The binder covers a continuous patch of the target made of its first β-strand, one face of a helix and the loop leading into that helix. The target is the ribosomal protein S18 acetylase RimI from Micrococcaceae, an enzyme that acetylates the N-terminus of a ribosomal protein. The binder is a 70-residue miniprotein with three strands and a helical segment. Both the structures and the verdicts on binding are computed, not measured.

Target sequence: MSITIRPATAADYDDVARITREAYVHGGHIAEGDGYLDMLGDVAHRARHAVVWVAELDGKVAGSVALTFEGQEYSDIARAGELEFRMLAVDPAIQRAGIGRAMVEAIVEYARTVEGIHAVSLTSIENMTNAHRLYESLGFERIRERDWKHEDTGLFVFVKTLES
Starting binder sequence: MERPEPDVVAITILDVAGERATTLFYLRRDDGTLVPLARMAARLARGELGAYFARADEVRAELVERLRRQ

This is the structural model for those sequences.
Amino acid sequence: MSITIRPATAADYDDVARITREAYVHGGHIAEGDGYLDMLGDVAHRARHAVVWVAELDGKVAGSVALTFEGQEYSDIARAGELEFRMLAVDPAIQRAGIGRAMVEAIVEYARTVEGIHAVSLTSIENMTNAHRLYESLGFERIRERDWKHEDTGLFVFVKTLES
Amino acid sequence: MERPEPDVVAITILDVAGERATTLFYLRRDDGTLVPLARMAARLARGELGAYFARADEVRAELVERLRRQ
């Protein structure tokens, strides 16, 4: 199996928007009409203010993720020295291909090449238990002291420290 | 005992300019965990991406064959 992970281009934006919305609504993690759904769909703005990647399987866009750093518009929790990723989504129609795991592995490998970065971080909604297990299996650790909330939704912070 | 066909996964990461490619090769276990096997990387001139993927396919096939042997 071959997965290609690359920067998104404008031709990908409709697929990224669809996949991101479907993955989050399908999982039951956000309500219809939530303003967050509107932000998930504004991929052109996101790509101007963050690094947006797509994952391709057999030439078809199957997933996406946004990478951010401390102080950037799309960063929620990044501290100095952290590469934060957000909006990790896999097309619900493409299952059991390991796209989510592949994207996180690629993020970690990329982070090792970025000067001044010594950890990868993310926020996950507290009820996304399958995602939590994935992150833990890849060596991420929940940092309970960094738990937070947004509009009554509990959020966990996971961090993987790169070799020191 | 006979050995099952090794499930070798290739993950290719392209930079923004398409000037660098990195491919990570893993053995995928039944539980979905990825065990590192090898990596390759290249700086690419214009038009070399196809040859890079052909090379990656060859490396993947060589890894599968090596894992089959005792």

In the starting model, the binder's first strand pairs with the target's first strand. Backbone hydrogen bonds run from binder Ala10 to target Met1 and Ile3, from Thr12 to Ile3 and Ile5, and from Leu14 to Ile5. Side chains from the same binder strand reach outward: Val9 contacts Met1, Ile11 contacts Ala102, and Ile13 lies against Ala106 and Glu109. The binder's other two strands face the target helix, where Leu24 and Arg39 meet Glu109, Tyr26 meets Glu105, and Leu34 meets Arg101. Each variant below is compared with the working design, meaning the best design up to that point.

The first variant carries F53K, in the binder's helix. Phe53 sits at the margin of the interface and only grazes target Thr4. If F53K is introduced, the predicted verdict for binding is improvement, and the mutation is carried forward. Lys53 makes the same marginal contact with Thr4, so the modelled contacts do not explain the gain.

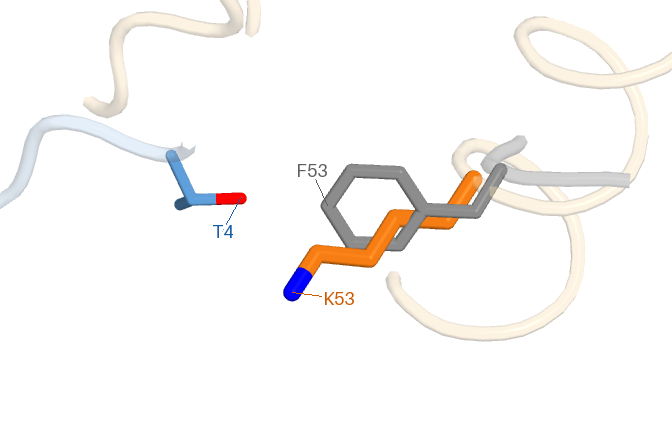
Close-up of F53K, with the old side chain in gray, the new one in orange and target residue Thr4 in blue. Only one of the repeated predictions is pictured each time, with dashes for its possible hydrogen bonds; the discussion ignores those that don't recur across predictions.

The next variant carries A10G, in the middle of the binder's first strand. Ala10 forms backbone hydrogen bonds with target Met1 and Ile3, and its small side chain rests on Ser2. Under A10G, predicted affinity for the target goes down sharply, and Ala10 is kept. Gly10 holds the bond with Ile3 but loses the one with Met1, while contacts made by Leu14, Val16 and Gly32 also disappear. Glycine has no side chain and is more flexible than alanine, which probably makes this strand harder to hold in place.

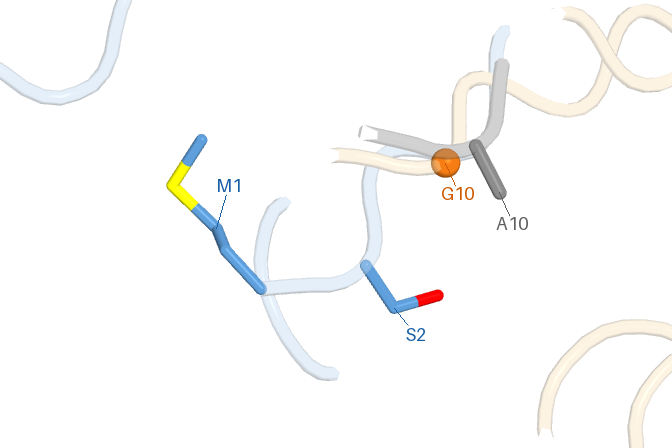
Close-up of A10G beside target residues Met1 and Ser2.

Y26H changes the binder's second strand, where Tyr26 lies against target Glu105 on the helix. For Y26H, predicted binding to the target is much lower, and Tyr26 stays. His26 has no lasting contact with the target, and the backbone hydrogen bond between binder Val8 and target Met1 is lost as well. A likely reason is that the smaller histidine ring does not replace the contact surface of tyrosine.

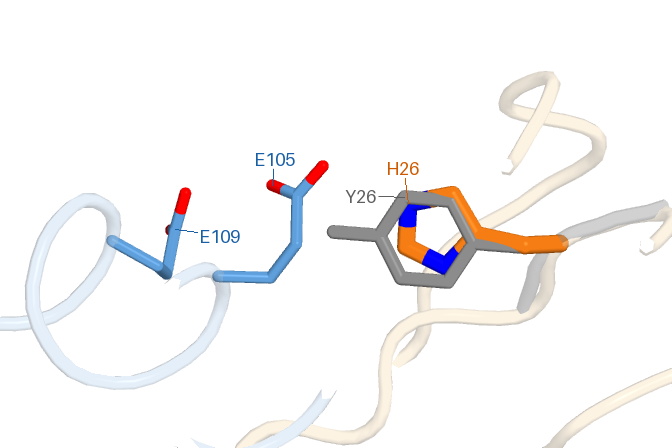
Close-up of Y26H, with target residues Glu105 and Glu109.

R28K lies on the same binder strand, nearer the target's loop. The side chain of Arg28 hydrogen-bonds to the backbone of target Ala97. Our model suggests that R28K hinders recognition of the target, and the working design is unchanged. Lys28 only brushes Ala97, and binder Val16 loses its contact with target Pro7. The missing hydrogen bond is an obvious suspect, but this variant alone cannot show that it is the cause.

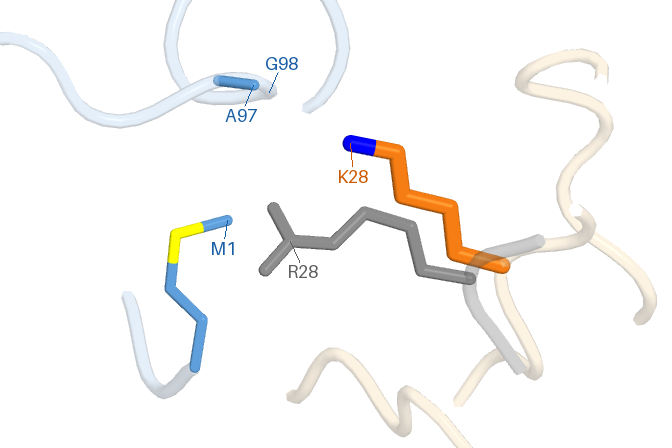
Close-up of R28K near target residues Met1, Ala97 and Gly98.

L14T sits at the end of the binder's first strand. Leu14 packs against target Thr4 and Arg6, and its backbone hydrogen-bonds with Ile5. If L14T is introduced, the predicted verdict for binding is severe impairment, so Leu14 remains. Thr14 keeps the backbone bond but loses the side-chain packing. The strand pairing at this point survives, so the likely cost is the exchange of a large apolar side chain for a smaller, more polar one.

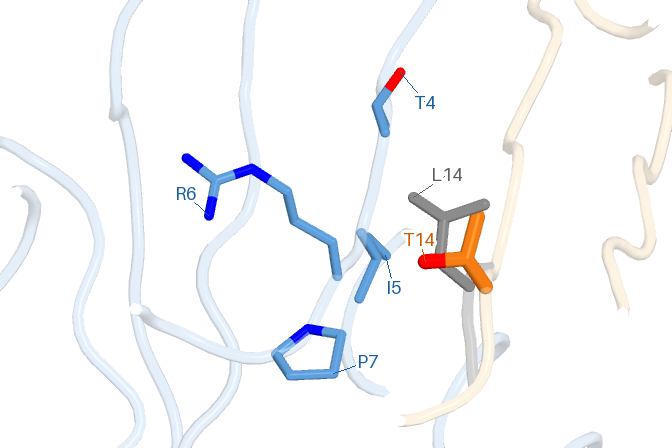
Close-up of L14T, with target residues Thr4, Ile5, Arg6 and Pro7.

L34W/G47D combines a mutation on the binder's third strand with one in a loop. Leu34 packs on target Arg101, whereas Gly47 has no lasting contact with the target. Under L34W/G47D, predicted affinity for the target goes up, and both mutations join the working design. Trp34 spreads over Gly98, Arg101 and Ala102, while Asp47 still touches nothing on the target. The broad aromatic surface of tryptophan may well contribute, but the two mutations arrive together and the gain cannot be assigned to either.

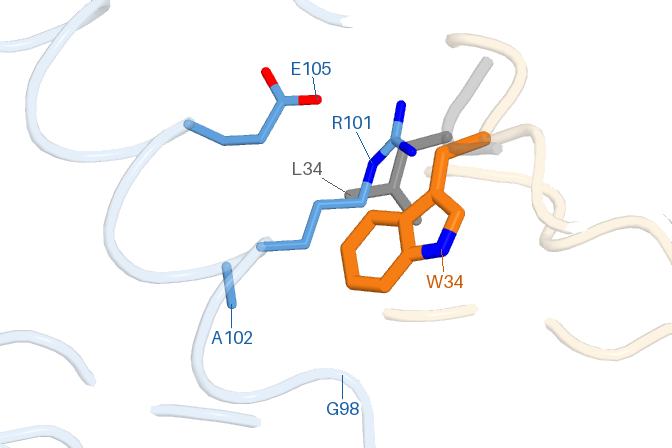
Close-up of L34W, with target residues Gly98, Arg101, Ala102 and Glu105.

L24K places a charged residue on the binder's second strand, where Leu24 packs against target Glu109. For L24K, predicted binding to the target is lower, and Leu24 is retained. Lys24 hardly meets Glu109, despite its opposite charge. Lys53 gains a salt bridge with target Glu56, but Ile13 loses Glu109, Tyr26 loses Glu105, and Gly32 loses its backbone hydrogen bond to Arg101. The apolar bulk of leucine probably matters more here than an added positive charge.

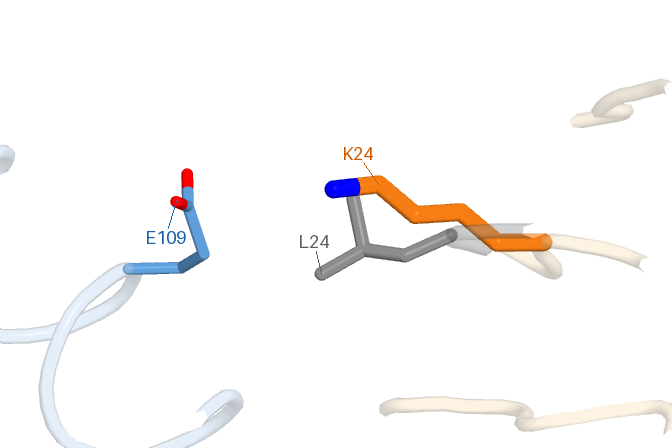
Close-up of L24K beside target residue Glu109.

M1Q alters the binder's first residue, which lies in a loop and has no lasting contact with the target. Our model suggests that M1Q does not affect recognition of the target, and the working design stands. Gln1 is equally detached, which fits a position that lies outside the interface.

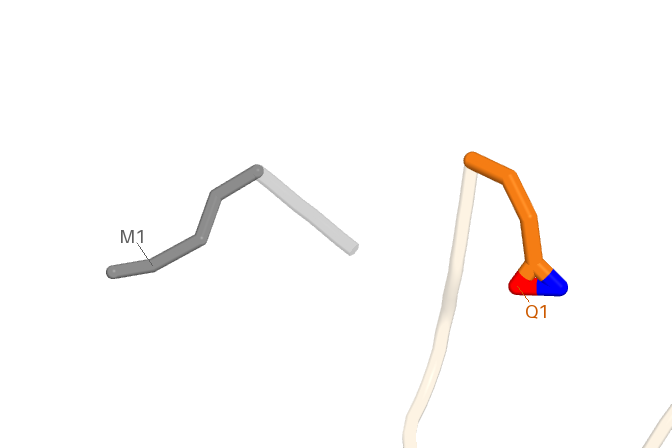
Close-up of M1Q, with the old binder laid onto the new pose and no target residue near enough to be drawn.

R39E reverses a charge on the binder's third strand. Arg39 forms a salt bridge with target Glu109. If R39E is introduced, the predicted verdict for binding is severe impairment, and Arg39 is kept. The variant's modelled pose is too uncertain for its contacts to be read. Even so, replacing an attraction with two negative charges that repel each other is a plausible cause.

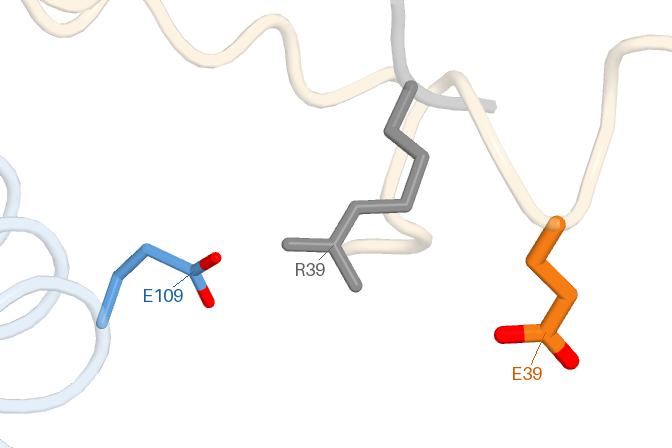
Close-up of R39E, with the variant laid onto the earlier design's pose beside target residue Glu109.

R60K is a conservative change in the binder's helix, where Arg60 grazes target Met1 and Ser2. Under R60K, predicted affinity for the target holds steady, and the working design is unchanged. Lys60 makes the same slight contacts and keeps the positive charge, so little of consequence seems to differ.

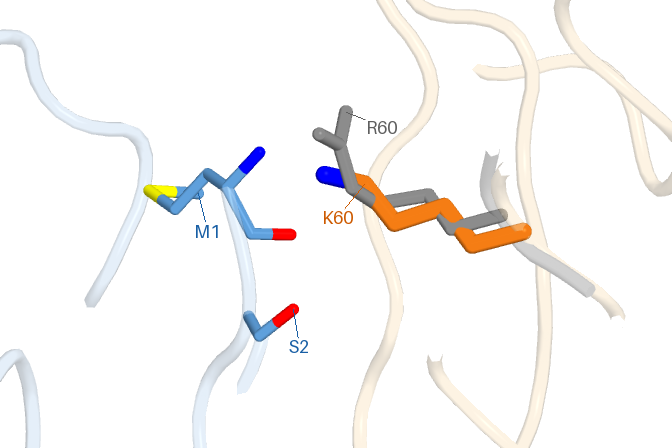
Close-up of R60K near target residues Met1 and Ser2.

V16P lies in the loop just after the binder's first strand. In the working design, Val16 only skims target Pro7. For V16P, predicted binding to the target is higher, and the mutation is carried forward. Pro16 packs against Val51 and Tyr110, and neighbouring Leu14 now reaches Pro7. The added apolar contact on both sides of the loop offers a reasonable explanation.

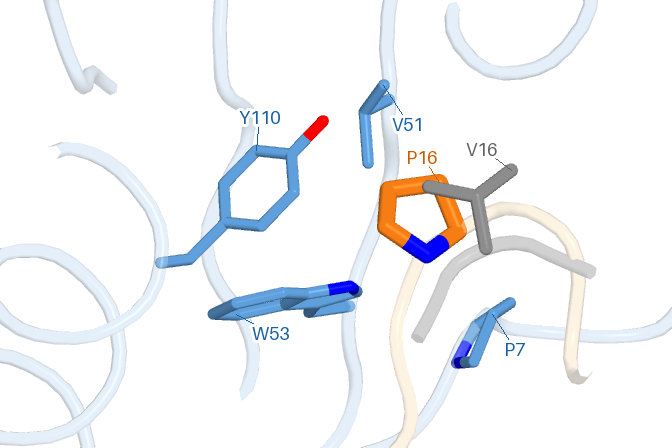
Close-up of V16P, with target residues Pro7, Val51, Trp53 and Tyr110.

Y26F/R39Q alters two binder residues that face the target helix. Tyr26 hydrogen-bonds to Glu105, and Arg39 forms its salt bridge with Glu109. Our model suggests that Y26F/R39Q strongly hinders recognition of the target, and neither mutation is kept. The binder shifts in its modelled pose, Phe26 has no lasting contact, and Gln39 only skims Glu109. Phenylalanine lacks tyrosine's hydroxyl and glutamine lacks arginine's charge, so either loss could contribute, and this variant does not separate them.

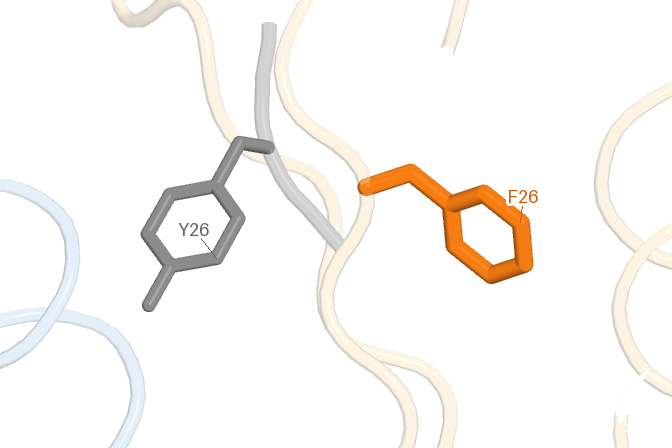
Close-up of Y26F, with the old binder laid onto the new pose and no target residue near enough to be drawn.

R28M returns to the binder residue whose side chain hydrogen-bonds to the backbone of target Ala97. If R28M is introduced, the predicted verdict for binding is no change, and Arg28 stays. Met28 has no lasting contact with the target, so the hydrogen bond appears dispensable in this design. That leaves the earlier loss with R28K, tested on a different working design, without a clear explanation.

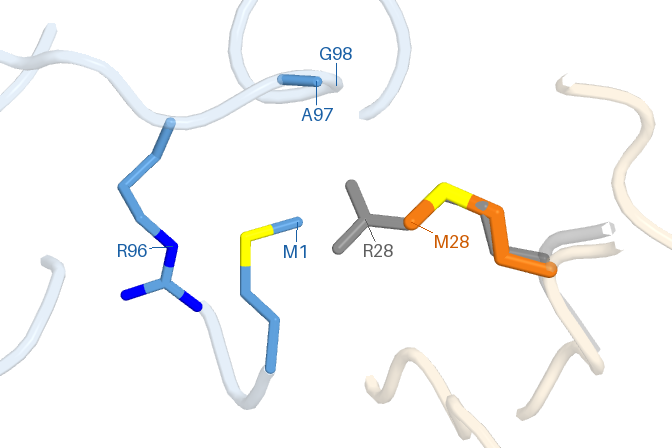
Close-up of R28M, with target residues Met1, Arg96, Ala97 and Gly98.

P16D/W34L changes two residues that entered the design earlier. Pro16 packs on target Val51 and Tyr110, and Trp34 covers Gly98, Arg101 and Ala102. Under P16D/W34L, predicted affinity for the target goes down sharply, and both residues are kept. Asp16 barely reaches Pro7, and Leu34 contacts Arg101 and Glu105 instead. Some contacts from Ile11, Leu14 and Lys53 appear, but they do not make up for the change. A charged side chain in an apolar pocket and a smaller one over the helix are both plausible costs, and their shares are unknown.

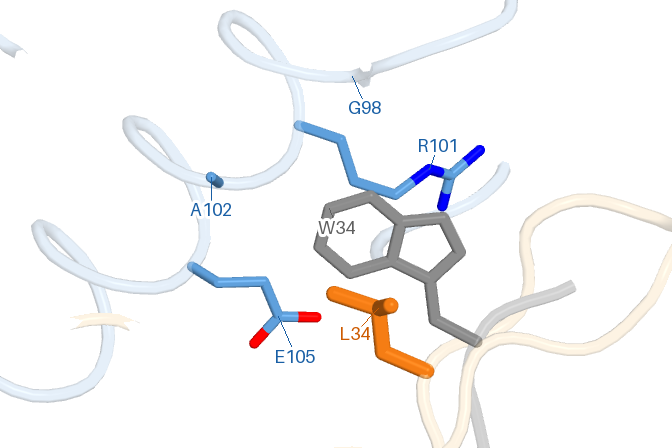
Close-up of W34L, with target residues Gly98, Arg101, Ala102 and Glu105.

L24R/R60A pairs the second-strand position facing Glu109 with the helix position that grazes Met1 and Ser2. Leu24 packs on Glu109, while Arg60 makes only those slight contacts. For L24R/R60A, predicted binding to the target is much lower, and the working design stays as it is. Arg24 does form a salt bridge with Glu109, but Ile13 loses Trp53 and Glu109, and Tyr26 loses its hydrogen bond to Glu105. Ala60 touches nothing. The new charge pair evidently does not offset the losses, although the effects of the two mutations cannot be separated.

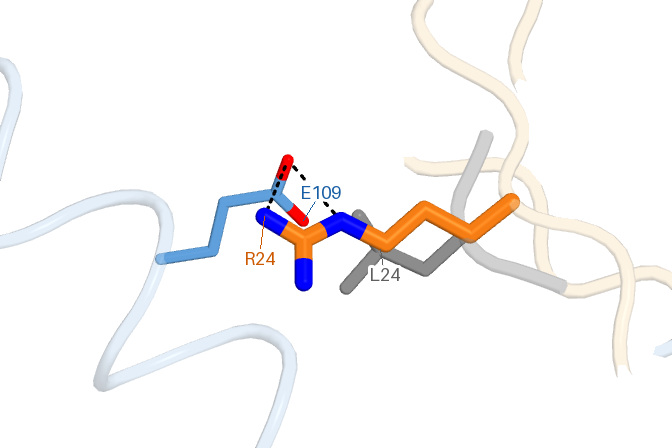
Close-up of L24R beside target residue Glu109.

L14Y revisits the end of the binder's first strand. Leu14 packs on target Arg6 and Pro7 and shares backbone hydrogen bonding with Ile5. Our model suggests that L14Y does not affect recognition of the target, and Leu14 is retained. Tyr14 keeps the backbone bond and the packing on Arg6. Pro16 moves onto Pro7 but leaves Val51 and Tyr110, and Ile13 leaves Trp53. A large side chain of a different shape seems tolerable here, with gains and losses roughly in balance.

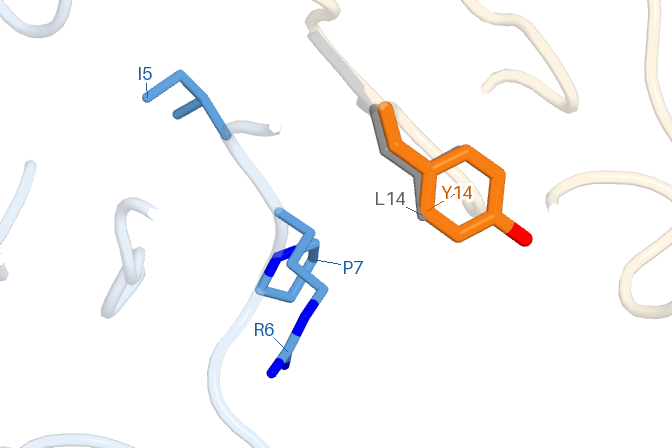
Close-up of L14Y, with target residues Ile5, Arg6 and Pro7.

W34V/R60L joins a third-strand mutation to one in the helix. Trp34 lies over target Gly98, Arg101 and Ala102, and Arg60 grazes Met1 and Ser2. If W34V/R60L is introduced, the predicted verdict for binding is impairment, and neither mutation is adopted. Val34 only skims Glu105, and Tyr26 loses its hydrogen bond to that same residue, while Leu60 keeps the slight contacts of Arg60. The smaller side chain at position 34 is the likelier source of the loss, though the pairing leaves this unproven.

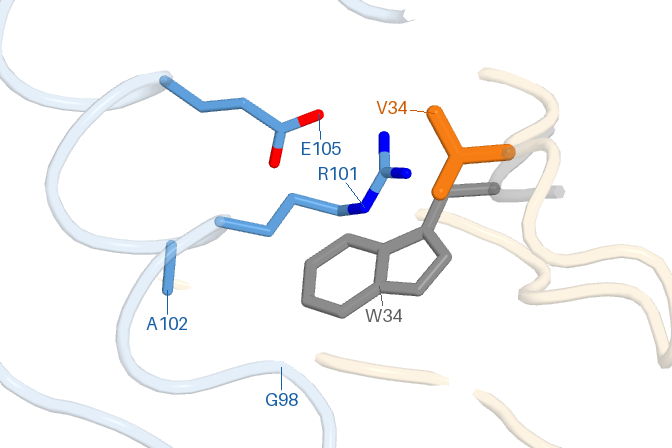
Close-up of W34V, with target residues Gly98, Arg101, Ala102 and Glu105.

I11F/I13F enlarges two side chains on the binder's first strand. Ile11 packs on target Ala102, and Ile13 on Trp53, Ala106 and Glu109. Under I11F/I13F, predicted affinity for the target goes down, and both isoleucines remain. Phe11 reaches Ile3, Ala102 and Glu105, and Phe13 reaches Ile5, Ala106, Glu109 and Tyr110. Yet Val8 loses its backbone hydrogen bond with Met1, and the side chain of Arg28 switches its hydrogen bond from the backbone of Ala97 to that of Arg96. The bulkier rings may disturb the fit of the strand, since added contact alone does not bring a gain.

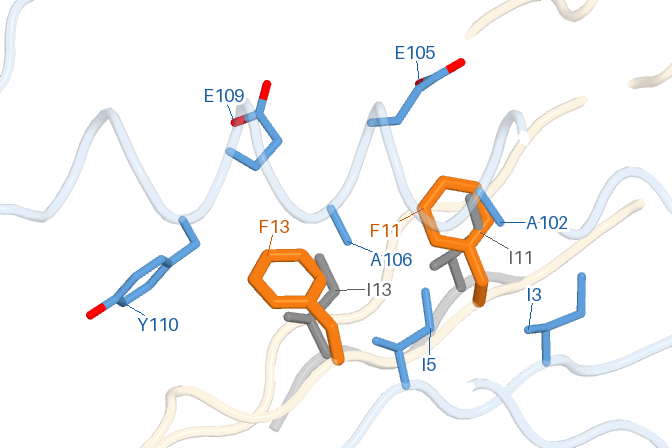
Close-up of I11F/I13F, with target residues Ile3, Ile5, Ala102, Glu105, Ala106, Glu109 and Tyr110.

The best design overall is therefore the one reached with V16P, which carries F53K, L34W, G47D and V16P. Its predicted binding is far better than that of the starting design, and its modelled interface is confident. In this model Lys53 forms a salt bridge with target Glu56, a contact not seen when F53K first appears.

Final binder sequence: MERPEPDVVAITILDPAGERATTLFYLRRDDGTWVPLARMAARLARDELGAYKARADEVRAELVERLRRQ

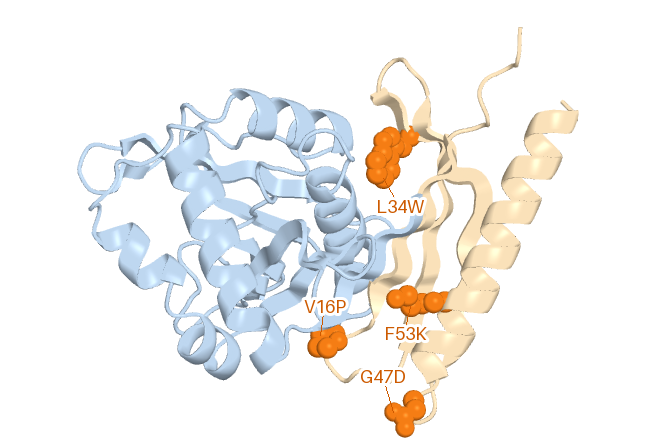
The whole final complex, with the target in pale blue, the binder in pale orange and the side chains that differ from the starting design as orange spheres.

Taken together, the predictions favor a binder that pairs a strand with the target's first strand, from Met1 to Ile5, and keeps that strand well ordered. Alanine suits binder position 10, where glycine is costly. Isoleucines at 11 and 13 fit against the helix and Trp53, and enlarging both to phenylalanine is not favored. Position 14 wants a large side chain against Arg6: leucine and tyrosine are predicted to serve about equally, whereas threonine is too small and polar.

Beyond the strand, an apolar residue at position 16 suits the surface formed by Val51 and Tyr110. Proline is the best residue tried there, and aspartate appears in a much weaker variant, though alongside another mutation. Tryptophan at 34 is favored over Gly98, Arg101 and Ala102. Smaller residues there accompany weaker predictions, but every test at that position includes a second mutation.

The target's two helix glutamates call for different partners. Near Glu105, tyrosine at position 26 is preferred; histidine fails to replace it, and phenylalanine does poorly in a paired variant. Near Glu109, the predictions favor one positive charge, Arg39, beside an apolar Leu24. Reversing the charge at 39 is strongly disfavored, and so is placing lysine at 24; arginine at 24 also does poorly, though only in combination.

At the margins, lysine at position 53 is favored and may engage Glu56. Position 1 appears free to vary, and position 60 accepts either arginine or lysine. Position 28 remains unsettled, since methionine is tolerated and lysine is not, so its hydrogen bond to the target's loop is a poor guide to design on its own.